Side-chain replacements in a minibinder against a Bacteroidota cytosolic protein

Target, a cytosolic protein from Bacteroidota or one domain of it: MGLFSSIFGNKTKKEDKKEVQSNVNWIRLNSLKQLEAIKKLSKTETIAIFKHSTRCSISSVAIQRFERSFDEDLKELKVYYLDLLNYREISNEVGYQFQVLHQSPQLLVIKNGEAVAHASHYDITQVNLKSFLK

Starting binder: SEEDEGLSPEERERRRKERRKNLQYMIEDIADLLQFLAKMVKKKYKGGKRSEAMRELRSLRREADRIKANPKAPEEEHDKILDKVNKFFLRLLQ

A model of the two together, with the target as the first chain:
């Protein structure tokens, strides 16, 4: 488990060395090749993608609420973090391949190579992620 | 800026193009955010408070549209509109 800040923005320096813990199994989405891996993994497990903009207060509130919603039942859910400031080309390809109109912030739930749910802004916390785990 | 110090002219130009592209993506996202904020305003406020908030949103939308329509808009204008939208959202949360 790496440093939380290095996962979410390639921030390699912190003024505070205290490690931030998250209940979410975050994985950086920073290459187009990972999309093929996500589609393959999604054949045997549910995968989520979270599009986030670090300069956007709506995104900051949405991700905090999203993390607060995680409990033990969701601990194994892989959530790919997509930094929209640095990886907009990947976000565009996600929208194309999964046929979901881009919004920010946005959550996609992927099963069997397809987006089976998506939500944006405050609707993100209304998604019943547990319902997709089986 | 000081972060561009030591870069070749070609590298500086590439960075400027990347920053401009990212700003354009950001201004496109702002239009979507303003639509979402209008829904929040209509749910949260009634009467005069709603009218005042909607007037502010229309003003933000006009500013965003002007910036979006000008490919030479200063980068500073993009930063200012994003800051205004962020502050508006945070006031709605109070």

All structures here are models, and every effect on binding is predicted from them rather than measured.

The first mutant is Asn86→His. In the starting binder, Asn86 of helix 3 hydrogen-bonds to the backbone of target Arg55 and Ser57 and rests against Ser57. The mutant's predicted affinity is far lower than that of the starting design, and no reliable bound arrangement emerges. A compact amide can donate and accept hydrogen bonds at close range, a geometry that the bulkier ring probably cannot reproduce.

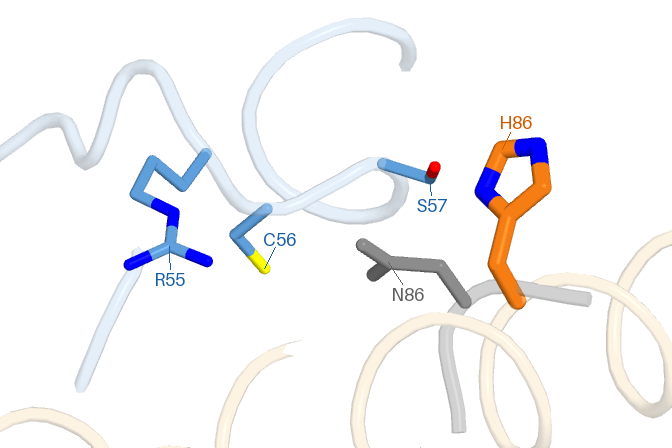
Asn86→His laid onto the earlier design's pose by target Arg55, Cys56 and Ser57, with the old side chain gray, the new one orange and target residues blue. These views use one predicted model apiece and draw its polar contacts as dashes; the description keeps to bonds found in a majority of the models.

Ser8→Pro changes a binder loop residue that has no lasting contact with the target. In the modelled complex, the replacement is about neutral for affinity. Proline makes no lasting contact either, and the loop apparently tolerates its rigidity. The starting design is retained.

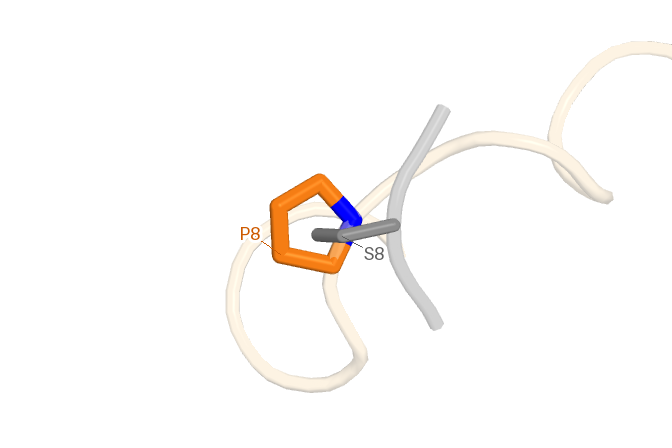
Ser8→Pro, with no target residue near enough to draw.

Leu37→Val shortens a side chain on binder helix 1 that lies against target Ile58. Computationally, this mutant binds very unfavorably compared with the starting design, and its placement is uncertain. Valine has less reach and favors helices less than leucine, so either the contact or the helix supporting it may suffer.

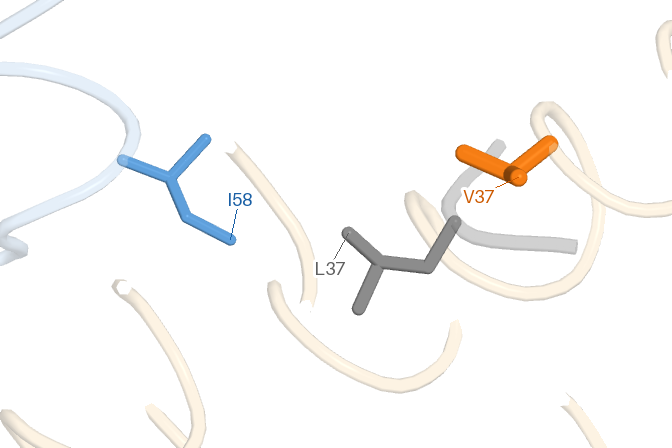
Leu37→Val beside target Ile58.

Lys21→Arg alters a helix 1 residue that forms a salt bridge with target Glu89. On this prediction, binding would be essentially no different. Arginine keeps the charge but makes no persistent target contact, which suggests that the bridge contributes little. Lysine stays.

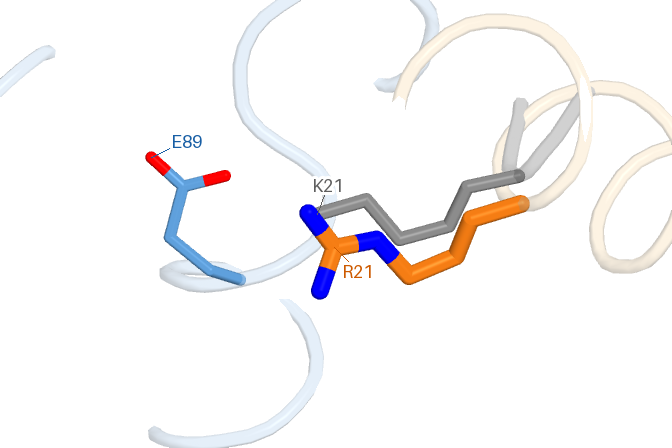
Lys21→Arg near target Glu89.

Leu82→Asp replaces a side chain on binder helix 3 that leans on target Arg55. The mutant is a much weaker predicted hit than the starting design, with no dependable docking position. An acid near arginine might seem attractive, but arginine also has a hydrocarbon stem, and leucine probably supplies a nonpolar surface for it that aspartate lacks.

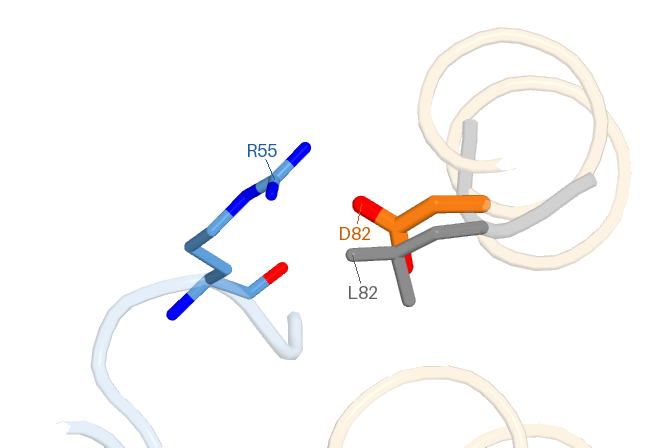
Leu82→Asp laid onto the earlier design's pose by target Arg55.

Leu82→Phe puts an aromatic ring in place of the same contact with target Arg55. Its computed affinity is far below that of the starting design, and the model cannot settle on a complex. Since nonpolar character alone is not enough, leucine's size and branched shape probably matter too.

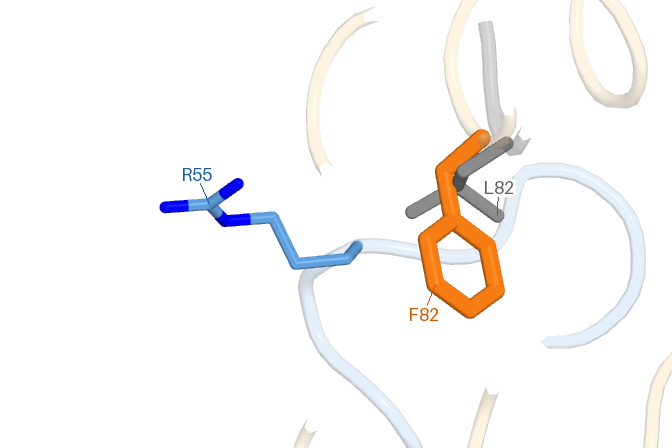
Leu82→Phe beside target Arg55.

Lys21→Tyr + Leu82→Lys changes both the binder's bridge to target Glu89 and its contact with target Arg55. The pair is predicted to be strongly affinity-reducing and yields no trustworthy pose. A positive charge beside Arg55 is a plausible cause, given the sensitivity of position 82, but the two effects cannot be separated.

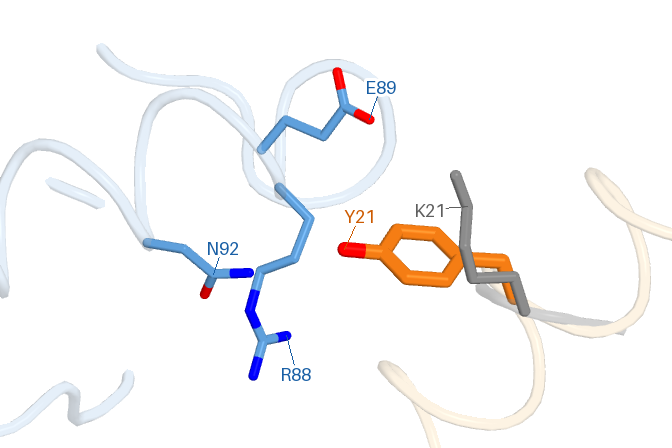
Lys21→Tyr laid onto the earlier design's pose by target Arg88, Glu89 and Asn92.

Met26→Glu replaces a helix 1 residue that only grazes target Arg55. Computationally, the mutant binds favorably compared with the starting binder and becomes the best design so far. Glu26 lies along Arg55 and forms a salt bridge with it, the likely source of the gain. Binder Asp29 also comes to rest on target Ser104. Binder Lys21 loses its bridge to target Glu89, and binder Leu33 its contact with target Cys56.

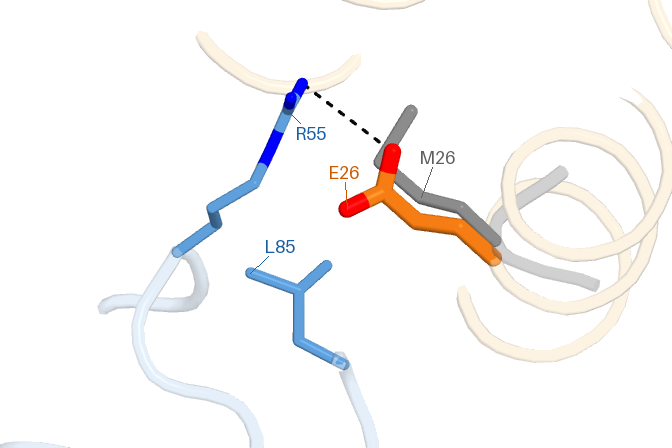
Met26→Glu near target Arg55 and Leu85.

Asp79→Gly removes the side chain through which binder helix 3 forms its own salt bridge to target Arg55. On this prediction, binding would be much weaker than in the best design so far. Glycine hardly reaches the arginine, and Glu26 apparently cannot compensate. Glycine's flexibility may also loosen the helix.

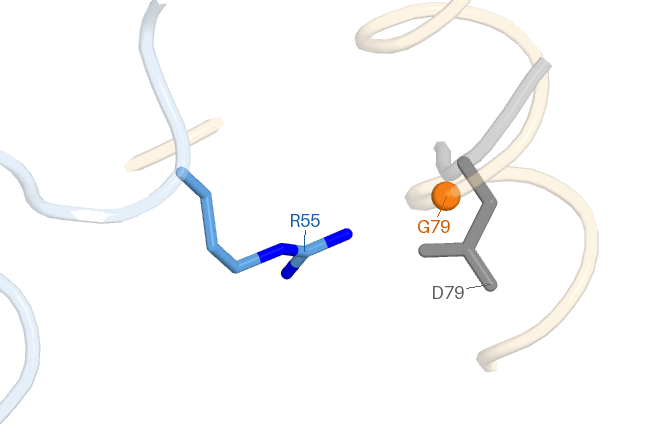
Asp79→Gly beside target Arg55.

Glu26→Phe + Phe36→Met exchanges the binder's new partner for target Arg55 and a helix 1 ring that sits against target Ile58, His121 and Tyr122. This is a far weaker predicted hit than the best design so far, with no well-defined binding mode. It gives up both a charge pair and a broad aromatic surface, and either loss could be responsible.

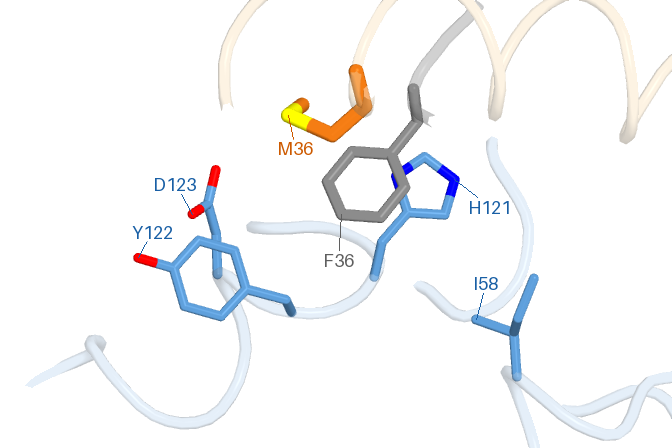
Phe36→Met among target Ile58, His121, Tyr122 and Asp123.

Asn86→Trp + Leu93→Asp alters two residues of binder helix 3. Asn86 bonds to the backbone of target Arg55 and Ser57 and touches Cys56 and Ser57, while Leu93 covers target Val61 and Tyr122. Predicted affinity is much lower than that of the best design so far. Trp86 contacts target Ser57, Ile58 and Val61 but makes no backbone bonds. Asp93 pairs with target Arg65 and hydrogen-bonds to Tyr122, and binder Glu75 gains a bridge to target Arg55. Meanwhile binder Phe36 leaves target Ile58, and binder Phe89 leaves target Ser57 and Val61. The new contacts seem a poor trade for the backbone bonds and close packing, though neither replacement can be blamed alone.

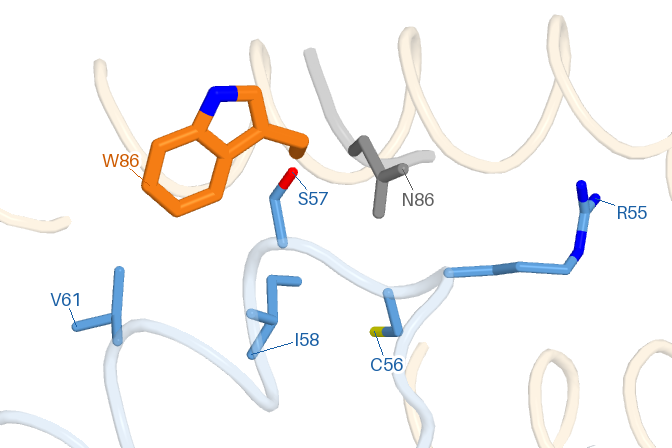
Asn86→Trp with target Arg55, Cys56, Ser57, Ile58 and Val61.

Asn22→Lys lengthens a helix 1 residue that originally bonded to the backbone of target Leu85 but now only brushes that residue. In the modelled complex, the replacement is affinity-enhancing, and it joins Glu26 in the best design so far. Lys22 packs against Leu85 and hydrogen-bonds to the target's Asn86. A long stem with a polar tip appears to suit these neighbors, outweighing a lost hydrogen bond between binder Tyr25 and target Asn92.

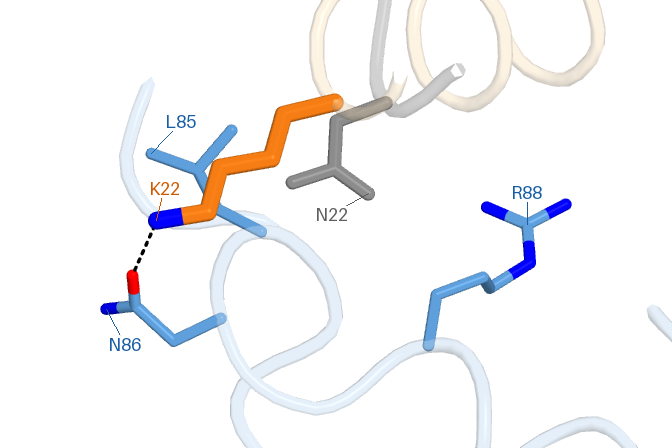
Asn22→Lys near target Leu85, Asn86 and Arg88.

Tyr25→Arg + Phe89→Met replaces two binder rings. Tyr25 lies on target Arg88, and Phe89 spans target Ser57, Ile58, Val61 and Tyr122. Computationally, the mutant binds far less favorably than the best design so far and has no convincing pose. Arg25 may repel Arg88, and methionine may fill the nonpolar patch poorly, but their shares are unknown.

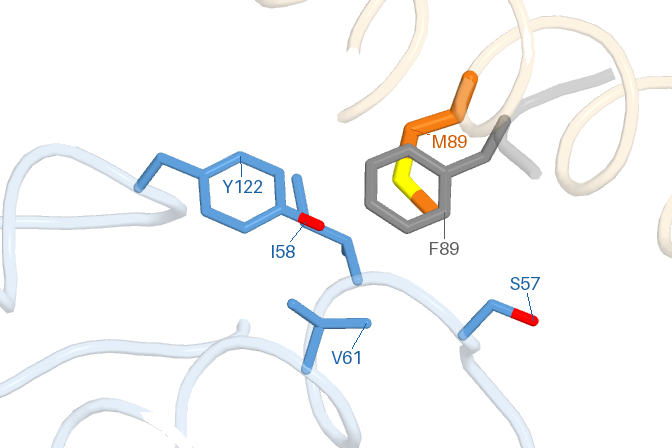
Phe89→Met with target Ser57, Ile58, Val61 and Tyr122.

Glu26→Asp + Glu28→Asp shortens two acids on binder helix 1, the first bridged to target Arg55 and the second scarcely touching target Arg88. On this prediction, binding would be about the same as in the best design so far. Asp26 preserves the bridge and Asp28 stays marginal. Binder Tyr25 and Leu33 gain contacts with target Leu85 and Cys56, respectively, and binder Asp32 bonds to the backbone of target Ser104, without net benefit. Charge seems to matter more than length at position 26. Both glutamates stay.

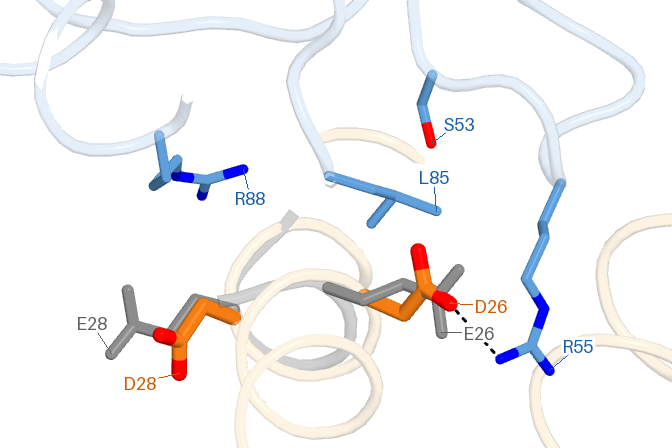
Glu26→Asp + Glu28→Asp near target Ser53, Arg55, Leu85 and Arg88.

Phe89→Trp enlarges the binder ring that covers target Ser57, Ile58, Val61 and Tyr122. The mutant is a weaker predicted hit than the best design so far. Tryptophan keeps the other contacts but loses Val61, suggesting that the larger ring cannot seat itself as phenylalanine does.

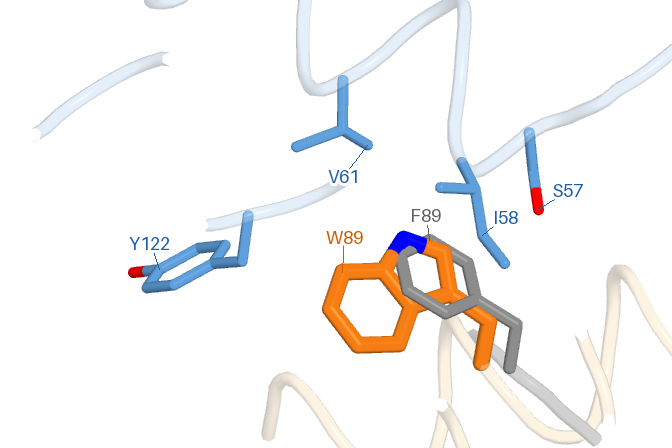
Phe89→Trp with target Ser57, Ile58, Val61 and Tyr122.

Lys21→Leu + Phe36→Tyr changes a binder lysine that no longer has a stable target contact and the ring against target Ile58, His121 and Tyr122. Predicted affinity is higher than that of the best design so far, and both replacements are kept. Leu21 also stays clear of the target. Tyr36 gives up Ile58, packs against His121, Tyr122 and Asp123, and hydrogen-bonds to the side chain and backbone of Asp123. Binder Leu33 and Met40 gain contacts with target His121 and Tyr122, respectively. The added hydroxyl is a plausible explanation, although neither replacement is tested alone.

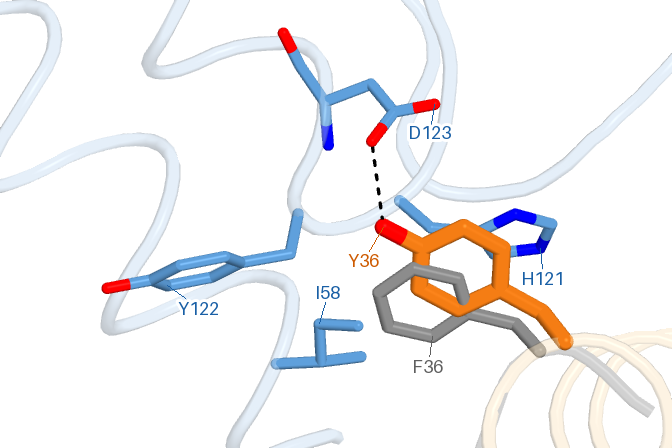
Phe36→Tyr with target Ile58, His121, Tyr122 and Asp123.

The best design overall carries Lys21→Leu + Asn22→Lys + Met26→Glu + Phe36→Tyr. Its interface is modelled with confidence, and it is predicted to bind much better than the starting binder.

Final binder: SEEDEGLSPEERERRRKERRLKLQYEIEDIADLLQYLAKMVKKKYKGGKRSEAMRELRSLRREADRIKANPKAPEEEHDKILDKVNKFFLRLLQ

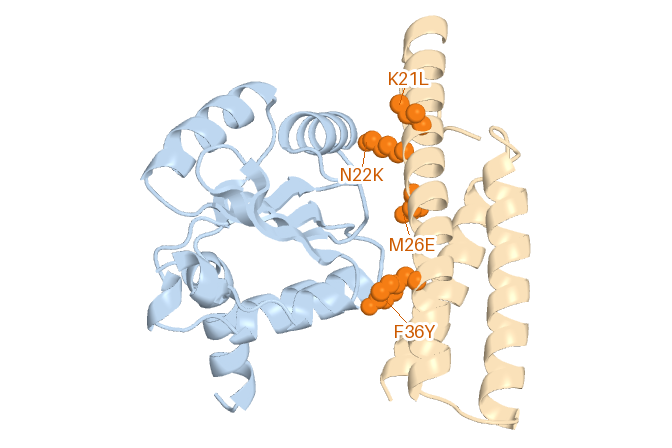
The whole final complex, with the target pale blue, the binder pale orange and side chains that differ from the start as orange spheres.

The predictions favor a binder that surrounds target Arg55 with acids at positions 26 and 79 and leucine at 82, while binder Asn86 bonds to the adjoining backbone. The target surface around Ile58, Val61 and Tyr122 appears to want closely fitted nonpolar side chains, notably Phe89, with Leu33 and Leu93 alongside. Leucine is also preferred to valine at binder position 37, although it makes no direct contact in the final model.

Side chains that combine packing with hydrogen bonding appear to suit the edges: Lys22 by target Leu85 and Asn86, and Tyr36 by target His121 to Asp123. Binder Tyr25 and Asp29 engage target Arg88, Asp29 also bonds to target His102, and binder Asp32 bonds to target Gln103 and His121, though none of these is varied alone. Binder positions 8 and 21 seem to contribute little. The predictions argue against rings at binder position 86, charged or aromatic residues at 82, a larger ring at 89, and leaving target Arg55 without its acidic partners.